# Lecture notes: a nanobody on a methyltransferase surface

The target is a class I SAM-dependent methyltransferase from Kiloniella, possibly one domain of a longer protein. Such enzymes transfer a methyl group from S-adenosylmethionine to a substrate.

Target sequence: MDEIKEQNNQGDNGPDKWCDEVALRYVEKYGEHPINRLTAEQAQLEKSDYVLDIGCGSGSALRAAGEIVTTGELIGVDPSPVMVRVSQEESLCHPAFPRMRFLLGGAEAIPLSCDQVTVAWAINTFHHWEDIPLGLSEVQRVLKSGGRFIVVEEVFEDRIGMTPESVLHHLKEAGFECLDHYKTVADGAKMDVLTFRNLKI

The binder is a nanobody, numbered sequentially along the chain shown rather than by an antibody scheme.

Starting nanobody: QVQLQESGGGLVQPGGSLRLSCAASGDISDLERMGWYRQSPGKQRELVATILNDGYALHVYSVKGRFTISRENAKNAWYLQMNSLKPEDTGVYYCHAIFIFGPDSWGQGTQVTVSS

Co-folded model of the target and the binder:
Amino acid sequence: MDEIKEQNNQGDNGPDKWCDEVALRYVEKYGEHPINRLTAEQAQLEKSDYVLDIGCGSGSALRAAGEIVTTGELIGVDPSPVMVRVSQEESLCHPAFPRMRFLLGGAEAIPLSCDQVTVAWAINTFHHWEDIPLGLSEVQRVLKSGGRFIVVEEVFEDRIGMTPESVLHHLKEAGFECLDHYKTVADGAKMDVLTFRNLKI
Amino acid sequence: QVQLQESGGGLVQPGGSLRLSCAASGDISDLERMGWYRQSPGKQRELVATILNDGYALHVYSVKGRFTISRENAKNAWYLQMNSLKPEDTGVYYCHAIFIFGPDSWGQGTQVTVSS
């Protein structure tokens, strides 16, 4: 840890913070998982998509999506106030920052309007939802009709947690249609990627 | 649709100061953040500083300690105080508002020229 970084952060009680130093400290402590970039790259995004990252963490997947989405928008929601702040700080110098928003909220109460986004995803966060039916009704509400919802989970059949079959069951019960399911590897971890279409009228 | 109007640009010598103002008209109740960007000749528009709706301010490294973004809620106005200006600070400065629900808004820009 850099002593200069901590000194500058601790001594500044004004309206501004040291953006580069704060961002470096948070990246050092939290790191980034390559599944975030891989998900954005494989999501078949269009330049005009409005992308929602549910449980966005440091904003890594949205930063990767920002390289593809050039006329649409990038929206992150996270229930942790610390993560909402970190995502803004880590994205401050990213070229897509003018098209990004980072909001406090959870899947069960997404702070967006109906039909506001075209693609949404939950990367390793779906298994944390306390009320999955409610969260899915919120996703369906904010996602346009025919929009896509992508669930990514590091799940193996011999482990406790969210299996592809469980994800499929929840999504079908909530009124989504499964479009695709494939496996991928990110940083040595096996991931299931499931893509759904919102059947909302 | 929120409209933004910048003012306060001008010609100044190196080491001088300017204060830019951005006034918003319309409903800003769902504002997520306000920012100042600049565009130097032949370059892309780049962030200078941003201030979140709760008053949390961030500045890029190249202006840290010299520029301060602030807001005055009673007037729907935001400011960029620019001190110790350098020739590389020359450019058109734009204010930018991002909203939770509506489209973002850009001002039309104000020219800042730092020249001996």

The site combines a target helix carrying R85, Q88, E89 and L92, a loop with F97 and P98, and a neighboring strand with M100, R101 and L103. It is therefore a mixture of charge and greasy surface. All three CDRs of the nanobody reach it, helped by a few framework residues.

Every structure and every verdict on binding below is inferred from computed models; nothing has been measured. Each trial is compared with the incumbent, the best design so far, which at first is the starting nanobody.

## Trial 1: Y56->R + A57->L

Both positions are in CDR2. In the incumbent, Y56 packs against target R85 and hydrogen-bonds to target E89, while A57 has no steady contact with the target.

My guess is that Y56->R + A57->L weakens binding, and by a large margin. The incumbent stays. The model finds no reliable placement for this variant, so its contacts can't be read. Losing the tyrosine ring may be part of the cost, but the pair doesn't separate the two substitutions.

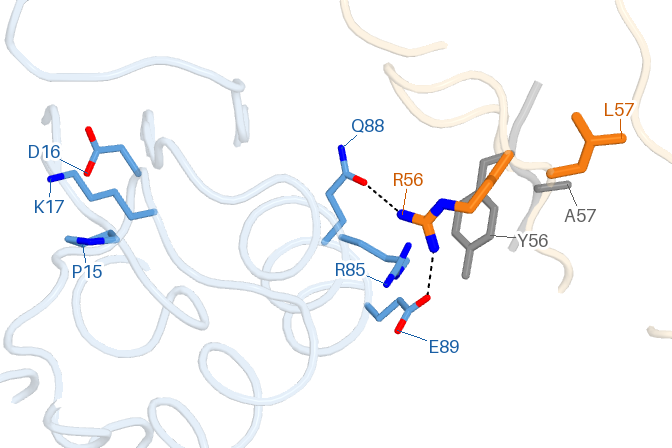
Close-up of Y56->R + A57->L near target R85, Q88 and E89, with the old side chains gray, the new ones orange and the target's residues blue. Only one of the repeated predictions is pictured each time, with dashes for its possible hydrogen bonds; only those that persist from model to model count as bonds in the text.

## Trial 2: Y56->D

The same CDR2 tyrosine, with its contacts to target R85 and E89, is now replaced alone by a short acid.

With Y56->D applied, binding to the target is presumably reduced. The incumbent stays. D56 forms a salt bridge with target R85 but loses E89. The pose shifts: binder T50 leaves target F97, while binder G102 gains a backbone hydrogen bond to target R101. A likely reading is that one new charge pair doesn't repay the lost aromatic surface.

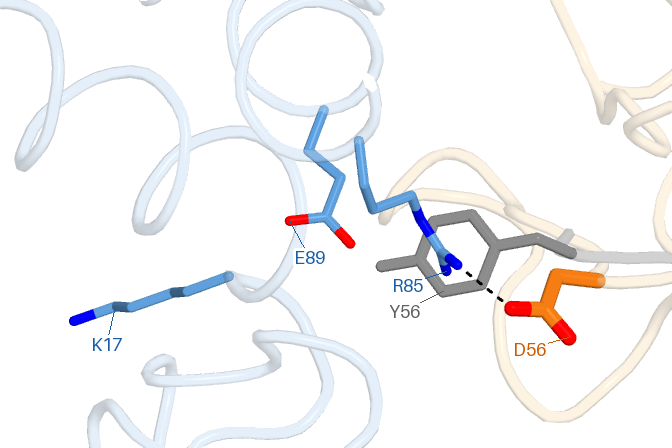
Close-up of Y56->D beside target K17, R85 and E89.

## Trial 3: Y56->E + I98->Y

Y56 holds target R85 and E89 as before. I98, in CDR3, packs against target P98 and R101.

Affinity of the binder for the target following Y56->E + I98->Y, with the incumbent as reference, is predicted to decrease sharply. The incumbent stays. No dependable pose emerges. The longer acid again gives up the ring at 56, and tyrosine may be too bulky at 98, but this trial can't apportion the loss.

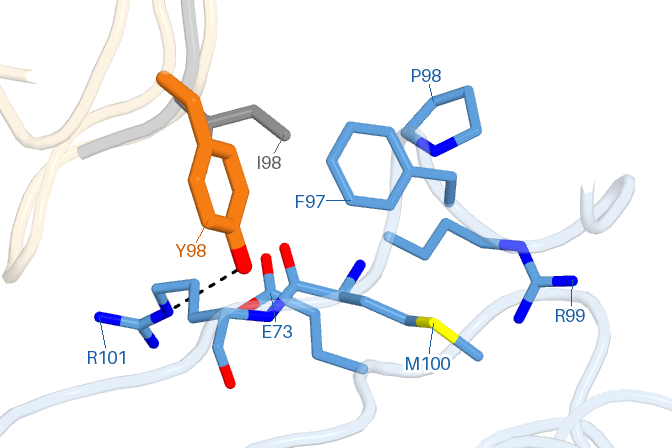
Close-up of I98->Y near target F97, P98, M100 and R101.

## Trial 4: L52->P + I100->P

L52, in CDR2, packs against target Q88. I100, in CDR3, packs against target L103, and its backbone hydrogen-bonds to target Q116.

Under L52->P + I100->P, affinity for the target is expected to go down, and by a lot. The incumbent stays. The binder can't be placed with confidence. Proline restricts the backbone, which probably suits neither loop position, though either substitution could be the main culprit.

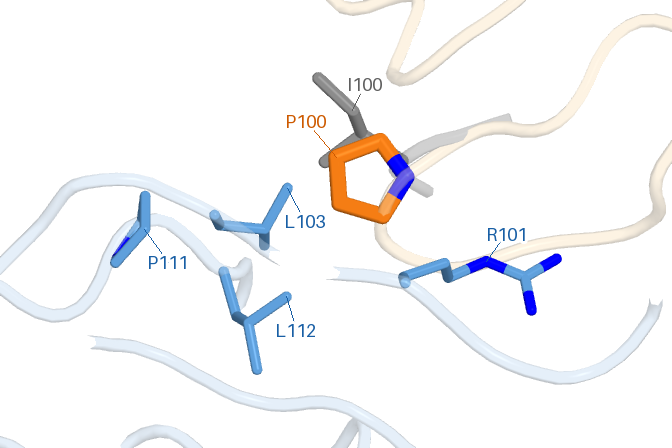
Close-up of I100->P near target R101, L103, P111 and L112.

## Trial 5: L58->I + I100->T

L58, in CDR2, packs against target E89 and L92. I100 has the contacts to target L103 and Q116 described above.

My guess is that L58->I + I100->T weakens binding. The incumbent stays. I58 keeps both of its neighbors, and T100 still packs against target L103 but loses the hydrogen bond to Q116. Binder F101 gains target P111. The smaller, more polar threonine may fit this greasy patch less well, but the isoleucine isn't cleared of blame.

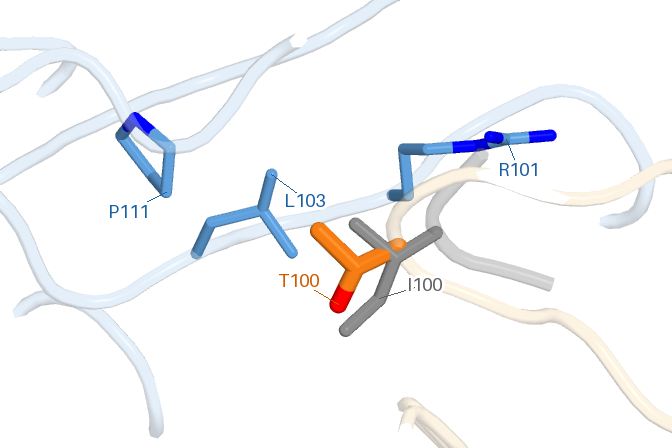
Close-up of I100->T near target R101, L103 and P111.

## Trial 6: I28->V

I28, in CDR1, has no steady contact with the target.

With I28->V applied, binding to the target is presumably maintained. The result is about level, so the incumbent stays. V28 makes no steady contact either, although binder G102 gains a backbone hydrogen bond to target R101. A small trim between similar nonpolar side chains, away from the interface, would be expected to matter little.

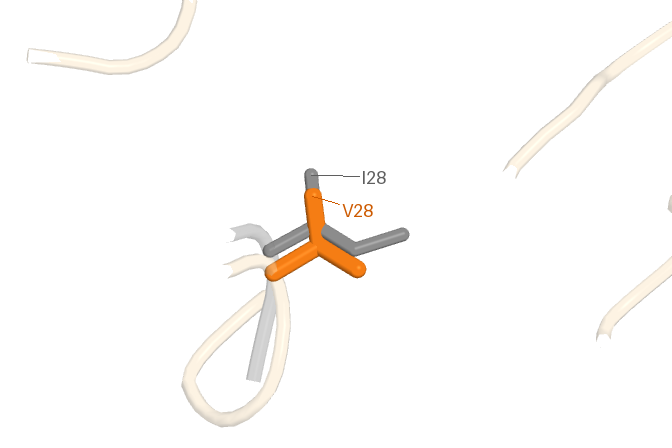
Close-up of I28->V, where no target residue is close enough to be drawn.

## Trial 7: E32->D + G55->R

E32, in CDR1, hydrogen-bonds to target Q88 and to the backbone of target F102, and packs against target R101. G55, in CDR2, makes no steady contact.

Affinity of the binder for the target following E32->D + G55->R, with the incumbent as reference, is predicted to hold about level. The incumbent stays. The pose shifts, D32 only grazes target R101, F102 and L103, and R55 finds no steady partner. The polar contacts of E32 thus seem to be worth little here, unless a hidden benefit from R55 offsets their loss.

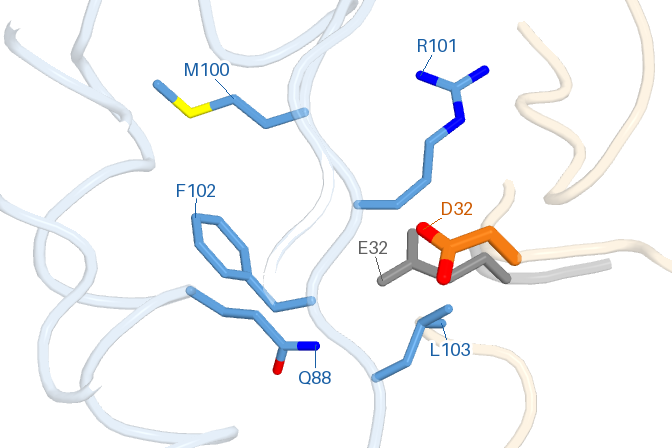
Close-up of E32->D near target Q88, R101, F102 and L103.

## Trial 8: R33->I + N53->S

R33, in CDR1, packs against target F97, and its side chain hydrogen-bonds to the backbone of target F97 and M100. N53, in CDR2, has no steady contact.

Under R33->I + N53->S, affinity for the target is expected to go down, again by a large step. The incumbent stays. The model gives no trustworthy pose. Isoleucine can't replace the arginine's hydrogen bonds, which is the likelier cause, though N53->S came along with it.

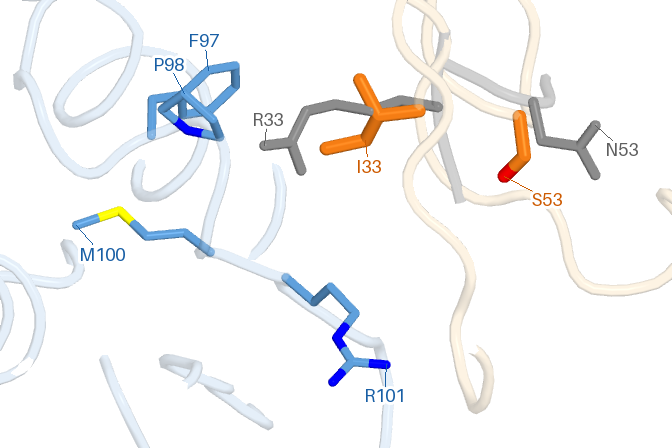
Close-up of R33->I + N53->S, with the variant laid onto the earlier design's pose, near target F97, P98, M100 and R101.

## Trial 9: I98->F

I98, the CDR3 residue against target P98 and R101, is now changed alone.

My guess is that I98->F weakens binding severely. The incumbent stays. The predicted placement is too uncertain to interpret. Phenylalanine is nonpolar like isoleucine, so greasiness alone isn't enough; the larger, flat ring probably fits poorly.

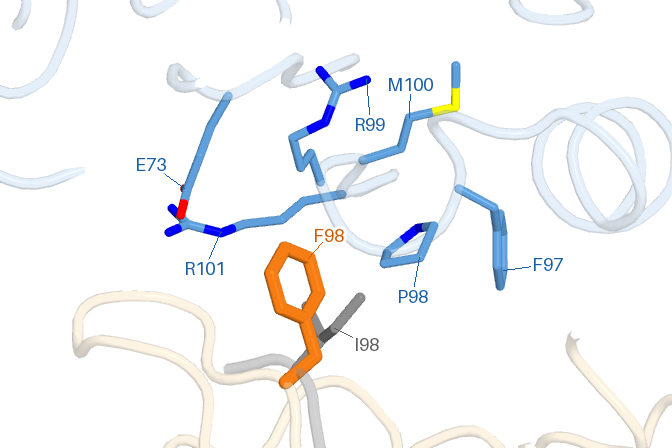
Close-up of I98->F near target F97, P98, M100 and R101.

## Trial 10: R33->W

R33, with its packing on target F97 and its hydrogen bonds to the backbone of F97 and M100, is exchanged alone for a large aromatic residue.

With R33->W applied, binding to the target is presumably much reduced. The incumbent stays. Once more no pose can be trusted. Tryptophan offers plenty of surface but not arginine's charge or its several polar contacts, which probably matter more here.

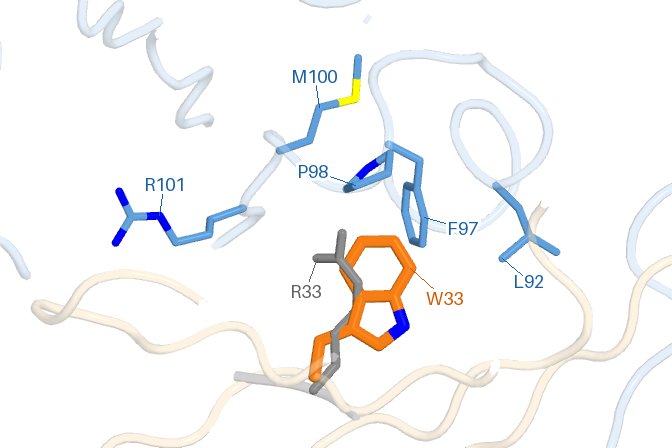
Close-up of R33->W, with the variant laid onto the earlier design's pose, near target L92, F97, P98, M100 and R101.

## Trial 11: D54->A

D54, in CDR2, forms a salt bridge with target R85.

Affinity of the binder for the target following D54->A, with the incumbent as reference, is predicted to drop steeply. The incumbent stays. The variant has no well-defined pose. Alanine has no charge to offer R85, so the lost salt bridge is the natural explanation.

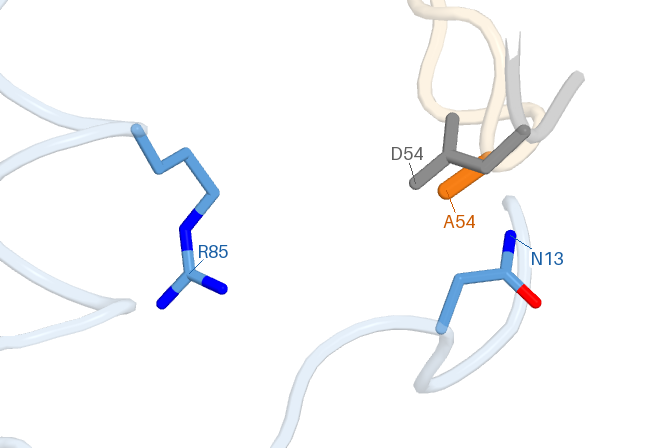
Close-up of D54->A near target N13 and R85.

## Trial 12: L58->I + F99->L

L58 packs against target E89 and L92. F99, in CDR3, reaches target R101 through a backbone hydrogen bond.

Under L58->I + F99->L, affinity for the target is expected to go down by a wide margin. The incumbent stays. Both new residues keep the listed contacts of the old ones, yet the pose shifts. The contacts don't explain the size of the loss, nor which substitution causes it.

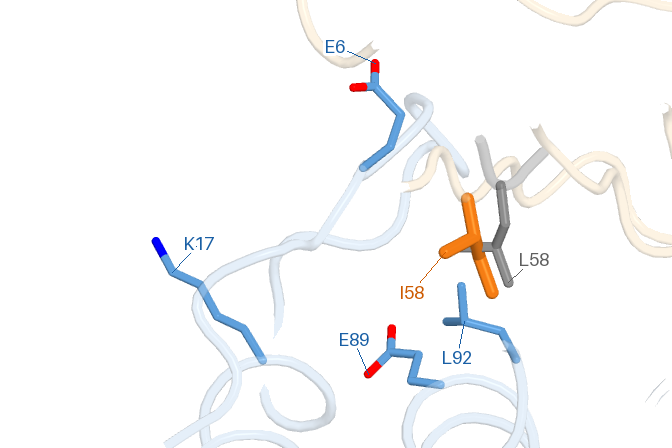
Close-up of L58->I near target E6, K17, E89 and L92.

## Trial 13: I98->L + G102->P

I98 packs against target P98 and R101. G102, also in CDR3, only brushes target R101.

My guess is that I98->L + G102->P strengthens binding. Both substitutions are carried forward in a new incumbent. L98 keeps target R101 but lets go of P98, while P102 packs against target Y50. Proline's nonpolar ring, where glycine had no side chain, plausibly adds useful surface, but the pair doesn't show how the gain is shared.

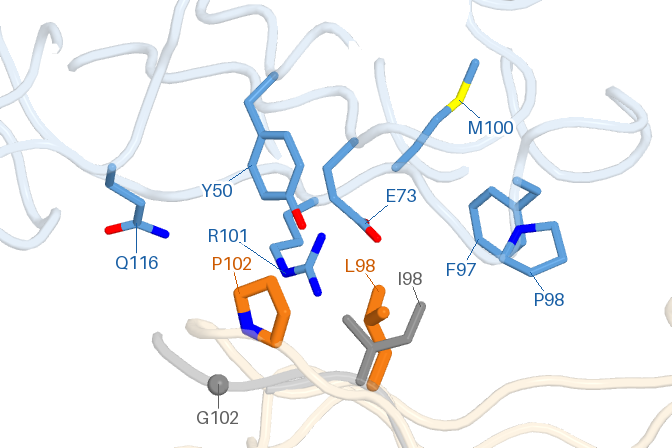
Close-up of I98->L + G102->P near target Y50, E73, P98 and R101.

## Trial 14: F99->M

F99 still makes its backbone hydrogen bond to target R101.

With F99->M applied, binding to the target is presumably maintained. The incumbent stays. M99 makes the same backbone hydrogen bond. Since the backbone makes the contact, a change of one nonpolar side chain for another may simply matter little.

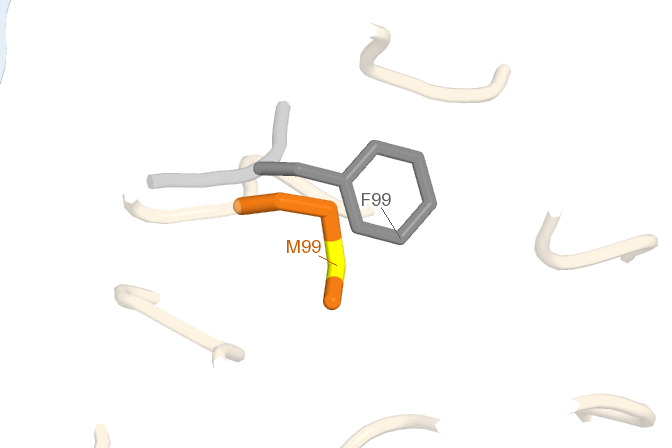
Close-up of F99->M, where no target residue is close enough to be drawn.

## Trial 15: Y56->W

Y56 packs against target R85 and hydrogen-bonds to target E89.

Affinity of the binder for the target following Y56->W, with the incumbent as reference, is predicted to stay about the same. The incumbent stays. W56 packs against both R85 and E89, though the hydrogen bond is gone. An aromatic ring seems to be what this position needs most.

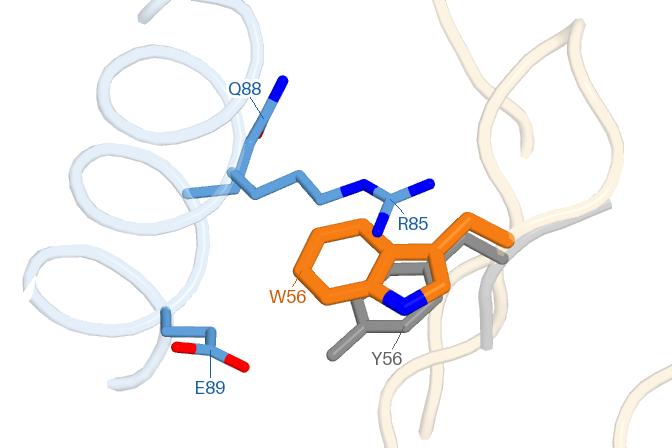
Close-up of Y56->W near target R85, Q88 and E89.

## Trial 16: E32->L

In the current incumbent, E32 hydrogen-bonds to target Q88.

Under E32->L, affinity for the target is expected to go up. The substitution is carried forward. L32 packs against target R101 and L103, the pose shifts, and binder P102 now also packs against R101. Trading a charged side chain for a nonpolar one probably suits the greasy surface at L103.

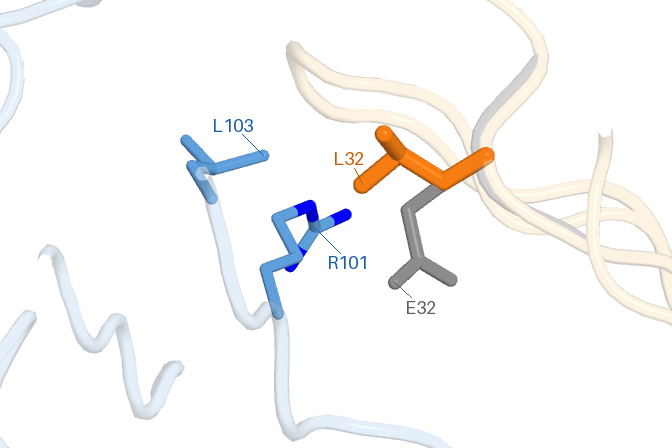
Close-up of E32->L, with the old binder laid onto the new pose, near target R101 and L103.

## The best design

The overall best carries E32->L, I98->L and G102->P, and is predicted to bind far better than the starting nanobody.

Final nanobody: QVQLQESGGGLVQPGGSLRLSCAASGDISDLLRMGWYRQSPGKQRELVATILNDGYALHVYSVKGRFTISRENAKNAWYLQMNSLKPEDTGVYYCHALFIFPPDSWGQGTQVTVSS

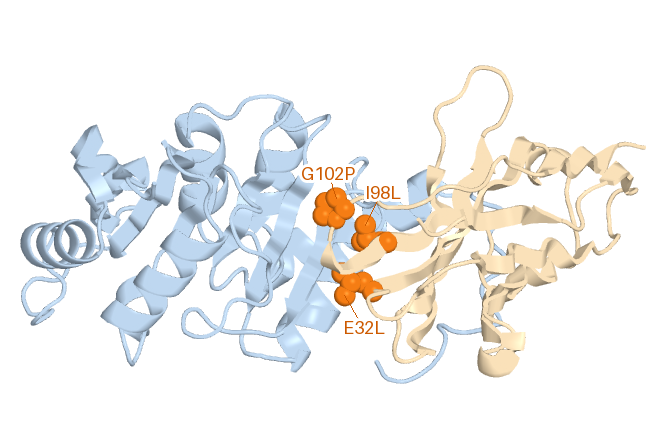
The whole final complex, with the target pale blue, the binder pale orange and the side chains that differ from the start as orange spheres.

## What this target wants from a binder

The predictions favor keeping two charged anchors: D54 for target R85, and R33 for the backbone of target F97 and M100. Alanine at 54 and tryptophan at 33 each lose heavily on their own.

Position 56 favors an aromatic side chain between target R85 and E89. Tyrosine and tryptophan do about equally well, aspartate alone is worse, and arginine and glutamate lose in pairs.

Around target R101, compact nonpolar side chains are favored. Leucine at 32 helps by itself; leucine at 98 and proline at 102 help together, with the credit unshared. Phenylalanine at 98 is best avoided, and tyrosine there is suspect.

Some positions stay uncertain. At 99 methionine is tolerated, while leucine fails only alongside L58->I. That isoleucine appears in two losing pairs, so keeping L58 is the cautious choice. Proline or threonine at 100 also loses only in company, which makes I100 the safer option.